# Reading a minibinder interface on a DUF503 protein

The target was a DUF503 domain-containing protein from Gemmatimonadota, and the sequence used may represent just one domain of it. The binder was an 84-residue minibinder.

Target sequence: MVVLVSELQLHFPEAQSLKQKRQILSSVKDRLHQRFHLSVAEVDHQDLWKRSTLALAMVSNDGRHADEVMSKAIHFVEQDLRLHVLSVDMEER

Starting binder: SEREEKIMSILLRALKANIEEAKELGLEVTIGYNKRTGTFYPVIEYVNHEVPDTEENRMKRQQVADGIKQLLEAINIIAKKMAQ

Backbone model:
Amino acid sequence: MVVLVSELQLHFPEAQSLKQKRQILSSVKDRLHQRFHLSVAEVDHQDLWKRSTLALAMVSNDGRHADEVMSKAIHFVEQDLRLHVLSVDMEER
Amino acid sequence: SEREEKIMSILLRALKANIEEAKELGLEVTIGYNKRTGTFYPVIEYVNHEVPDTEENRMKRQQVADGIKQLLEAINIIAKKMAQ
């Protein structure tokens, strides 16, 4: 069994309120869970309108499959026009 | 190791955030410990029925419950590896 985690540093250039950021994040989190079965949480910058740190986590018995799932999930987030992914930090054990 | 400690830190913060979301959806989350297996496990109950029981809320409750279960599974795996 392996654990894979990623931290995504996000920027929301057009968000005009904390509520608007949270609506975008809720949509992204729901889709990540539904499509990729990931555990997802905002873990930093919860009070900033234009920033967020989003944690993605999964458990798998197949490290190659887990890497593929996580990579696809990150690309899915990168395709969202309402945000920019500033950086990705990934760890596996 | 430093890697394991970093992963554990991320998992614990993610777990805390998911437990807070669960409470907003009407769930109560209790963490139990099974001495035979040496593992933590979640007990998740829908207790605050003043939170509307809409189809959307049922879906969100299931999603956050699944996330909490997976995060605890990950925490157990990393904790076991850290003990080696």
């Amino acid at each position: 069994m392996v654990v894979l985690v990623s931290e995504l540093q996000l920027h929301f250039p057009e968000a005009q309120s904390l509520k608007q950021k949270r609506q975008i994040l809720s949509s992204v989190k729901d889709r990540l869970h539904q499509r990729f079965h990931l555990s997802v949480a905002e873990v930093d910058h919860q009070d900033l309108w234009k920033r967020s740190t989003l944690a993605l986590a999964m458990v798998s018995n197949d490290g190659r499959h887990a890497d593929e799932v996580m990579s696809k999930a990150i690309h899915f987030v990168e395709q969202d026009l309402r945000l920019h992914v500033l950086s990705v930090d990934m760890e596996e054990r | 190791s430093e890697r394991e400690e970093k992963i554990m830190s991320i998992l614990l913060r993610a777990l805390k955030a998911n437990i807070e979301e669960a409470k907003e959806l009407g769930l109560e989350v209790t963490i139990g410990y099974n001495k035979r297996t040496g593992t933590f496990y979640p007990v998740i109950e829908y207790v605050n029925h003043e939170v509307p029981d809409t189809e959307e809320n049922r879906m969100k409750r299931q999603q956050v419950a699944d996330g909490i279960k997976q995060l605890l599974e990950a925490i157990n795996i990393i904790a076991k590896k850290m003990a080696q």

The target's site included a strand surface with nonpolar residues such as V3, V5, A41 and V59, along with the polar S39. Charged E7, D89, E91 and R93 also lay on strands, while a helix presented K29, D30, H33 and Q34. The binder met this surface with two helices, called helix 1 and helix 2.

All structures and outcomes described here were computed, and none was measured experimentally. Each mutant was built from, and compared with, the current lead, initially the starting binder. Mutations always refer to the binder.

## Mutant 1

L11→R, R13→Y and I77→V together came out far behind in the prediction. In helix 1, L11 had rested on target V3 and V5, and R13 had formed a salt bridge with target E7. In helix 2, I77 had covered target M1, V3 and V59. The mutant could not be placed reliably, so its contacts were unknown. Putting a charge against valines was one plausible cost.

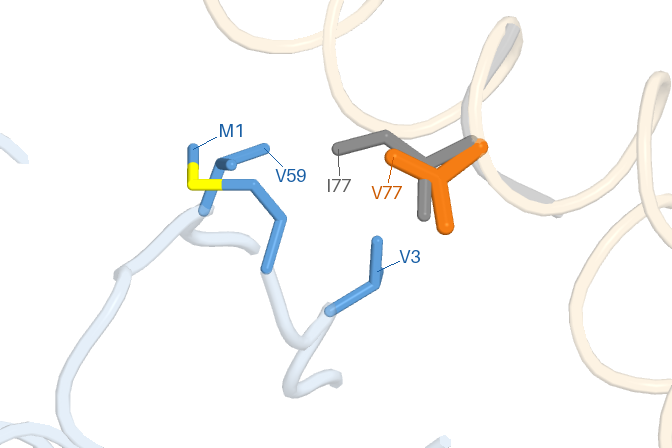
I77→V is overlaid on the earlier pose near target M1, V3 and V59, with the old side chain gray, the new one orange and target residues blue. These views use one predicted model apiece and draw its polar contacts as dashes; the text follows the consensus of the predictions, so the two can differ.

## Mutant 2

R3→K, K6→D and L11→E, all in helix 1, also fell far behind, again without a trustworthy binding geometry. R3 had paired with target E91, and K6 with target D89 and E91. Aspartate might have repelled those acids, and glutamate would suit the valines beneath position 11 poorly, but the effects could not be separated.

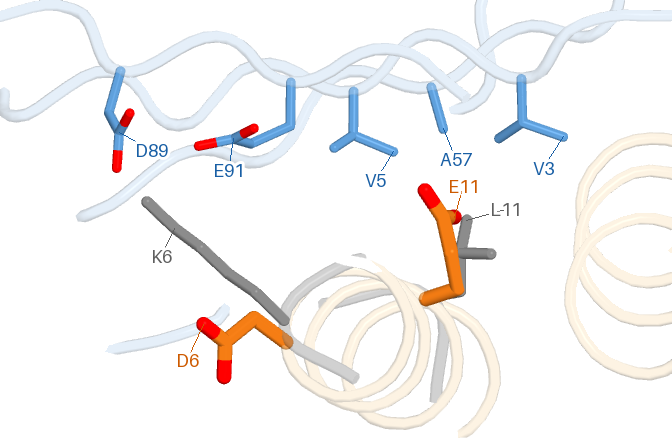
L11→E and K6→D are overlaid on the earlier pose near target V3, V5, D89 and E91.

## Mutant 3

The prediction put K6→R, A17→T and D66→E behind the current lead. Arginine kept the salt bridge to target E91 but lost D89. T17 made closer contact than alanine with target A41 and hydrogen-bonded to the E42 backbone, while position 66 still only grazed target H33. Binder N18 and Q70 lost hydrogen bonds to the target, which may have outweighed that gain.

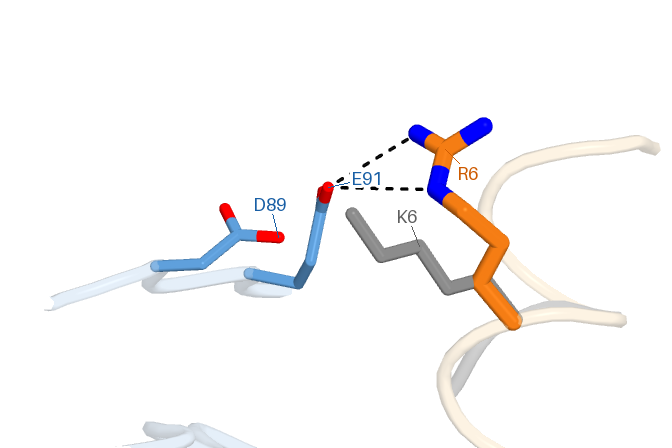
K6→R is shown beside target D89 and E91.

## Mutant 4

A14→V came out ahead in the prediction and became the current lead. Alanine in helix 1 had scarcely reached target A41 and V43, whereas valine sat against A41. Its extra methyl groups probably filled a small nonpolar gap.

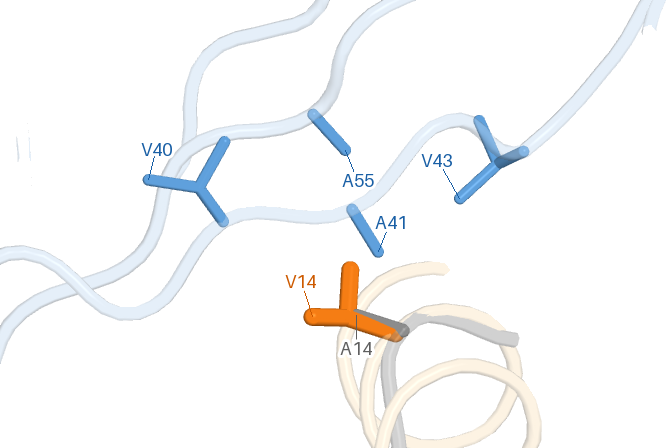
A14→V is shown with target V40, A41, V43 and A55.

## Mutant 5

E4→D finished level with the current lead and was not kept. The shorter acid in helix 1 preserved the salt bridge to target R93, suggesting that either length served. Binder K81 lost its hydrogen bonds to the target backbone, at no evident net cost.

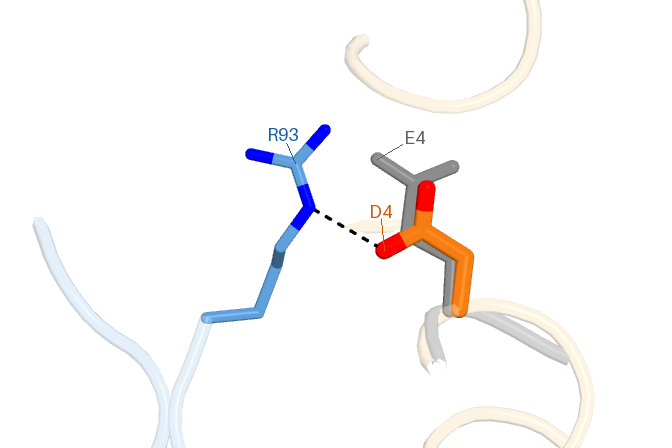
E4→D is shown beside target R93.

## Mutant 6

With L71→T, the design came out behind. Leucine in helix 2 had leaned on target S39, and threonine hydrogen-bonded to it instead. Binder N18 switched from the target V40 backbone to S39, and binder Q63 lost its bonds to target D30 and Q34. The new polar contacts apparently did not compensate for those losses and leucine's nonpolar bulk.

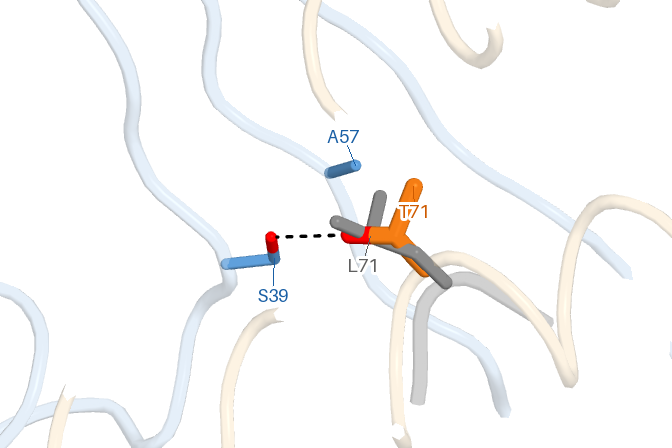
L71→T is shown with target S39 and A57.

## Mutant 7

K6→R, N18→F and G67→S landed far behind in the prediction. R6 again missed target D89. F18 lay against target S39 and V40, but its ring could not replace asparagine's hydrogen bond to the V40 backbone. S67 retained glycine's backbone bond to target S39 and added side-chain contact. Salt bridges from binder E21 and K60 to target K29 and D30 disappeared, and no one mutation could be blamed.

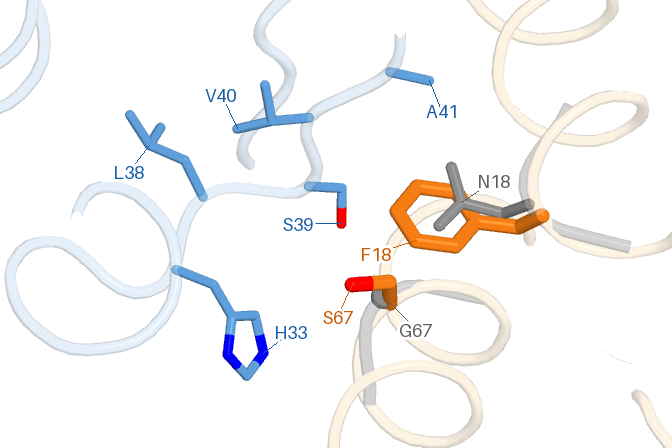
N18→F and G67→S are shown with target H33, S39, V40 and A41.

## Mutant 8

Pairing K6→R with Q70→E left the design far behind. Q70 in helix 2 had hydrogen-bonded to target S39 and the backbone of H37 and V59, whereas glutamate only brushed them. Position 6 again lost target D89. Glutamine's amide can donate hydrogen bonds and a carboxylate cannot, which may explain part of the decline.

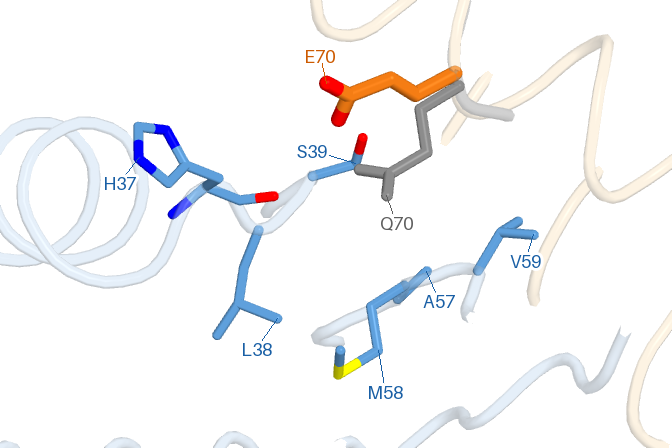
Q70→E is shown with target H37, S39, M58 and V59.

## Mutant 9

A17→L came out far behind on its own. Alanine in helix 1 had only skimmed target A41 and E42, while leucine pressed against A41 and V43. The contacts did not explain the result, although the position may have had little room for bulk.

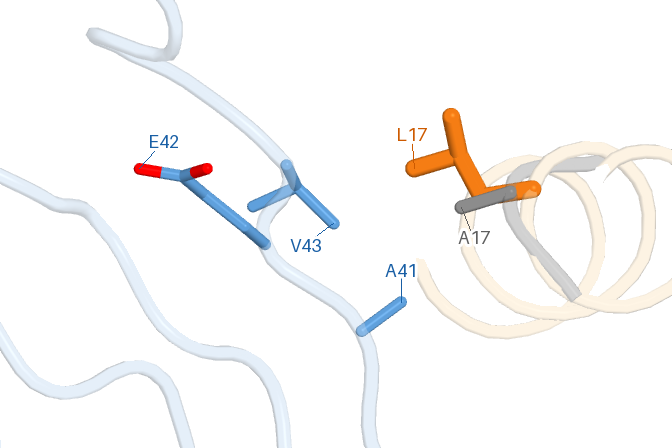
A17→L is shown with target A41, E42 and V43.

## Mutant 10

The prediction placed K6→M behind the current lead. Methionine still lay along target E91 but could not form lysine's salt bridges to D89 and E91. This isolated change suggested that the positive charge mattered.

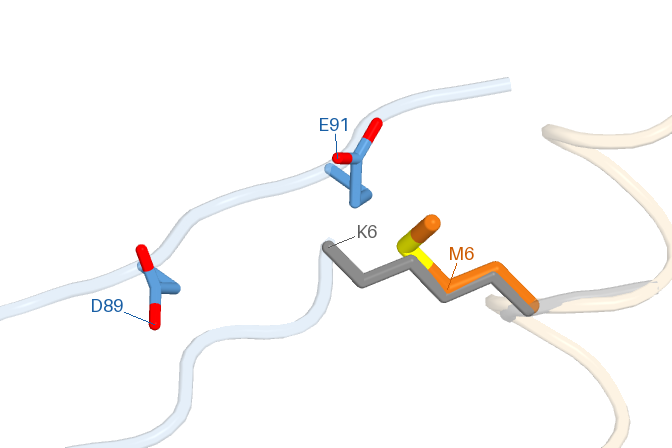
K6→M is shown beside target D89 and E91.

## Mutant 11

Q70→F dropped far behind. The ring made only glancing contact with target S39 and V59, and glutamine's hydrogen bonds were gone. As in mutant 8, binder K60 and Q63 also lost polar links to the target helix. Q70 therefore seemed to help position helix 2 as a whole.

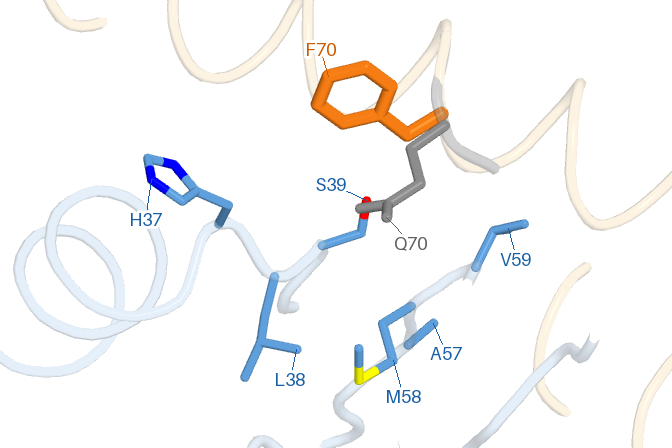
Q70→F is shown with target H37, S39, M58 and V59.

## Mutant 12

Q63→M with G67→S came out ahead, and both were carried into the current lead. Methionine traded hydrogen bonds to target D30 and Q34 for close contact along D30, H33 and Q34. Serine kept the backbone bond to target S39, nestled against it and hydrogen-bonded to H33. Binder D66 also settled against target H33. Helix 2 may have fitted more snugly, but the credit belonged to the pair.

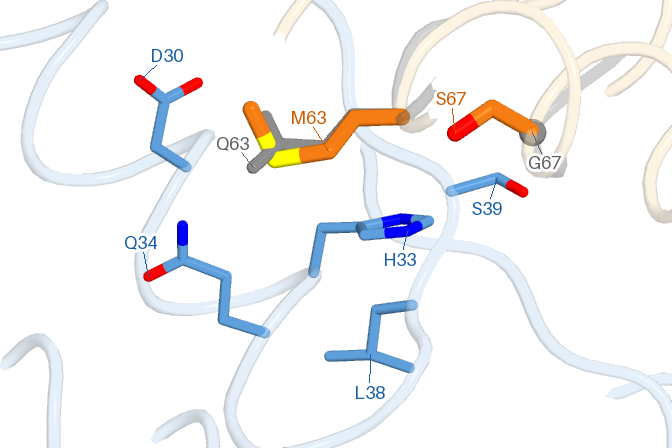
Q63→M and G67→S are shown with target D30, H33, Q34 and S39.

## Mutant 13

K6→A and M63→Q together fell behind in the prediction. Alanine lost lysine's hold on target D89 and E91, while glutamine recovered its hydrogen bonds to target D30 and Q34. Because removing the charge at position 6 had already hurt, this mutant did not establish whether methionine was preferable at 63.

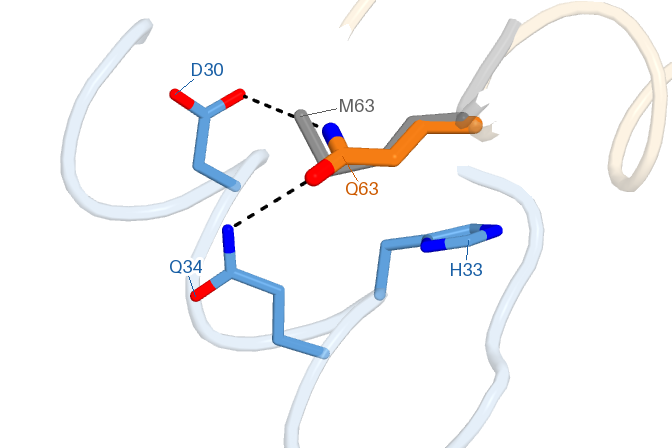
M63→Q is shown with target D30, H33 and Q34.

## Mutant 14

E4→K, L11→F and K81→Y ended far behind. K4 lost the salt bridge to target R93, whose charge it now shared. Y81 in helix 2 also left R93, keeping its bond to the target M1 backbone. F11 reached target A57 as well as V3 and V5, but binder I7 lost contact with target V5 and R93. Charge reversal and crowding were both plausible causes.

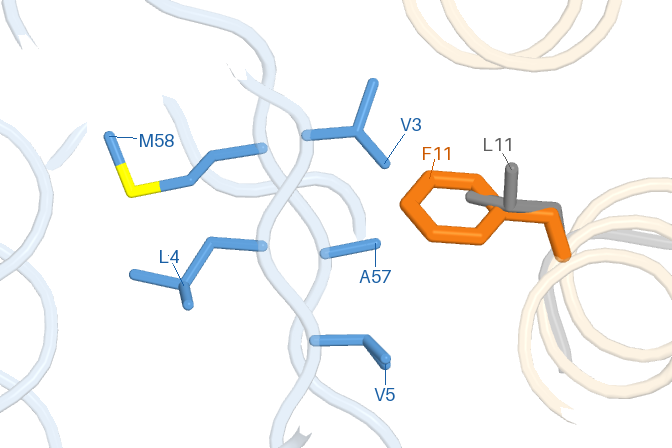
L11→F is shown with target V3, V5 and A57.

## Mutant 15

E4→D, K35→E and I78→M came out ahead in the prediction, and all three entered the current lead. D4 kept the salt bridge to target R93, and M78 in helix 2 touched target V3 and R93 as isoleucine had. Position 35, in a binder loop, had no lasting target contact either way. E4→D alone had been neutral earlier, which hinted at the other mutations, but the contacts left the gain unexplained.

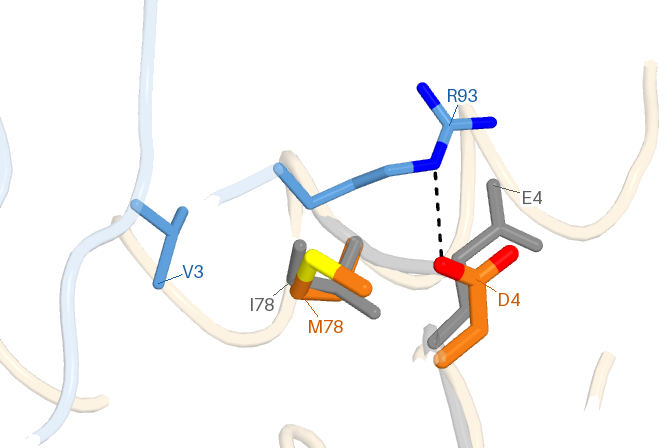
I78→M and E4→D are shown with target V3 and R93.

## Mutant 16

The combination D4→P, E73→K and A74→L trailed far behind. Proline gave up the salt bridge to target R93, and K73 lost glutamate's contact with target V59. L74 spread beyond target V3 to A57, M58 and V59, while binder L11 lost V3 and binder Q70 lost M58. The larger side chain may have displaced its neighbours, and proline may have disturbed helix 1.

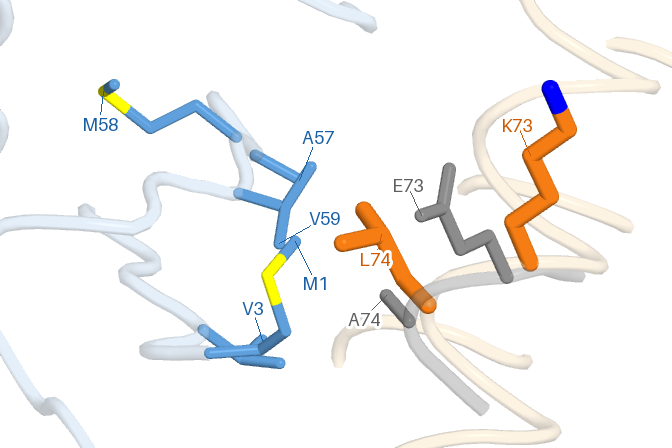
A74→L and E73→K are shown with target V3, A57, M58 and V59.

## Mutant 17

K6→R, V14→M and M63→I came out even with the current lead and were not retained. R6 lost target D89, while I63 still contacted target D30, H33 and Q34. M14 extended beyond valine's target partners, V40 and A41, to S39, A55, L56 and A57. Gains and losses may have cancelled, or each mutation may have mattered little.

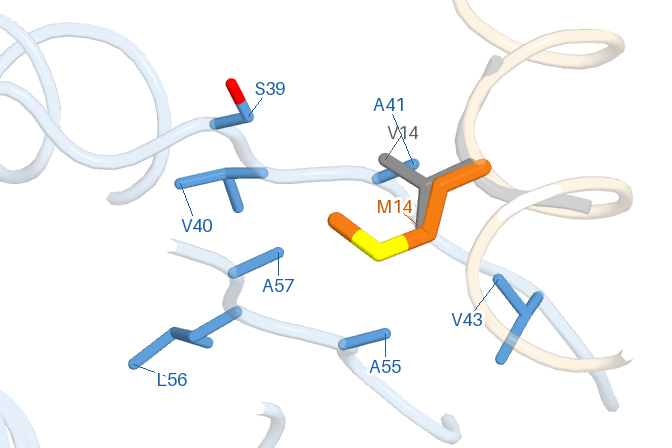
V14→M is shown with target S39, V40, A41, A55 and A57.

## Mutant 18

S67→R, Q70→R and L71→F, all in helix 2, came out far behind in the prediction. R67 leaned on target H33, and F71 reached past target S39 to V40 and A57. R70 kept the bond to the target H37 backbone but lost those to S39 and V59. Binder I7, L11 and V14 also lost contacts, suggesting that the added bulk unseated helix 1.

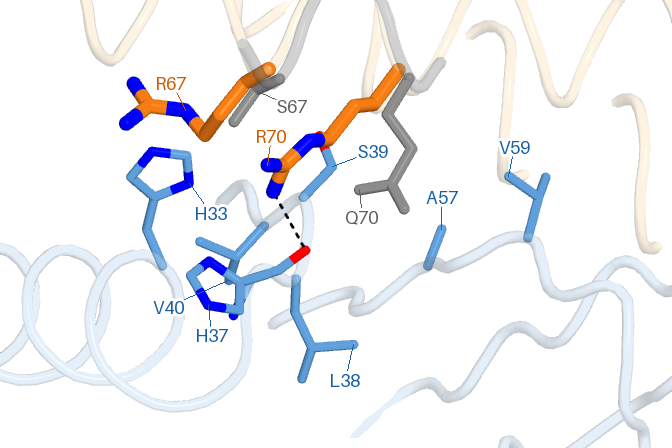
Q70→R and S67→R are shown with target H33, H37, S39 and V59.

## The final design and what the target wants

Mutant 15 was the best design overall, carrying E4→D, A14→V, K35→E, Q63→M, G67→S and I78→M. It came out far ahead of the starting binder, with a confidently predicted interface.

Final binder: SERDEKIMSILLRVLKANIEEAKELGLEVTIGYNERTGTFYPVIEYVNHEVPDTEENRMKRQMVADSIKQLLEAINIMAKKMAQ

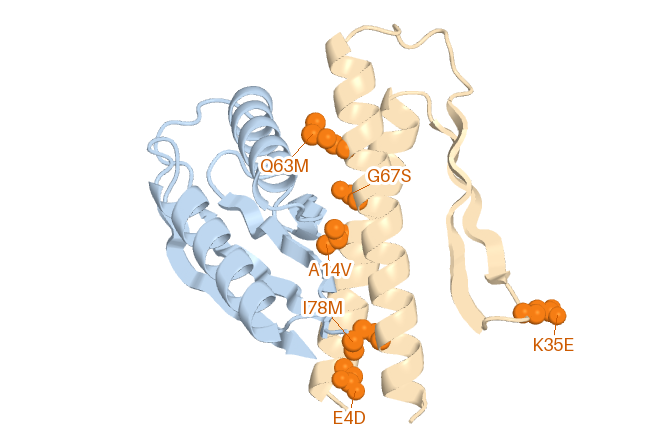
The final complex shows the target in pale blue, the binder in pale orange and side chains that differ from the start as orange spheres.

The predictions favored nonpolar side chains over the target's strands. Binder I7, I10, L11, A74, I77 and M78 covered the patch around target V3 and V5, V14 fitted against target A41, and L71 rested on target S39. Near the target helix, binder M63 and S67 were favored as a pair.

Among polar contacts, the predictions favored glutamine at binder position 70 for hydrogen bonding around target H37, S39 and V59, and lysine at 6 for target D89 and E91. Either acid at 4 suited target R93. Binder R13, N18, E21 and K60 retained polar links to the target, although none was tested alone.

The clearest changes to avoid in the binder were leucine at 17, phenylalanine at 70, threonine at 71 and loss of the charge at 6. Charges at 11, an aromatic ring at 18 and extra bulk at 11, 67, 71 or 74 were also suspect, though seen only in combinations. More contact did not reliably improve predicted binding, particularly when existing hydrogen bonds and salt bridges were lost.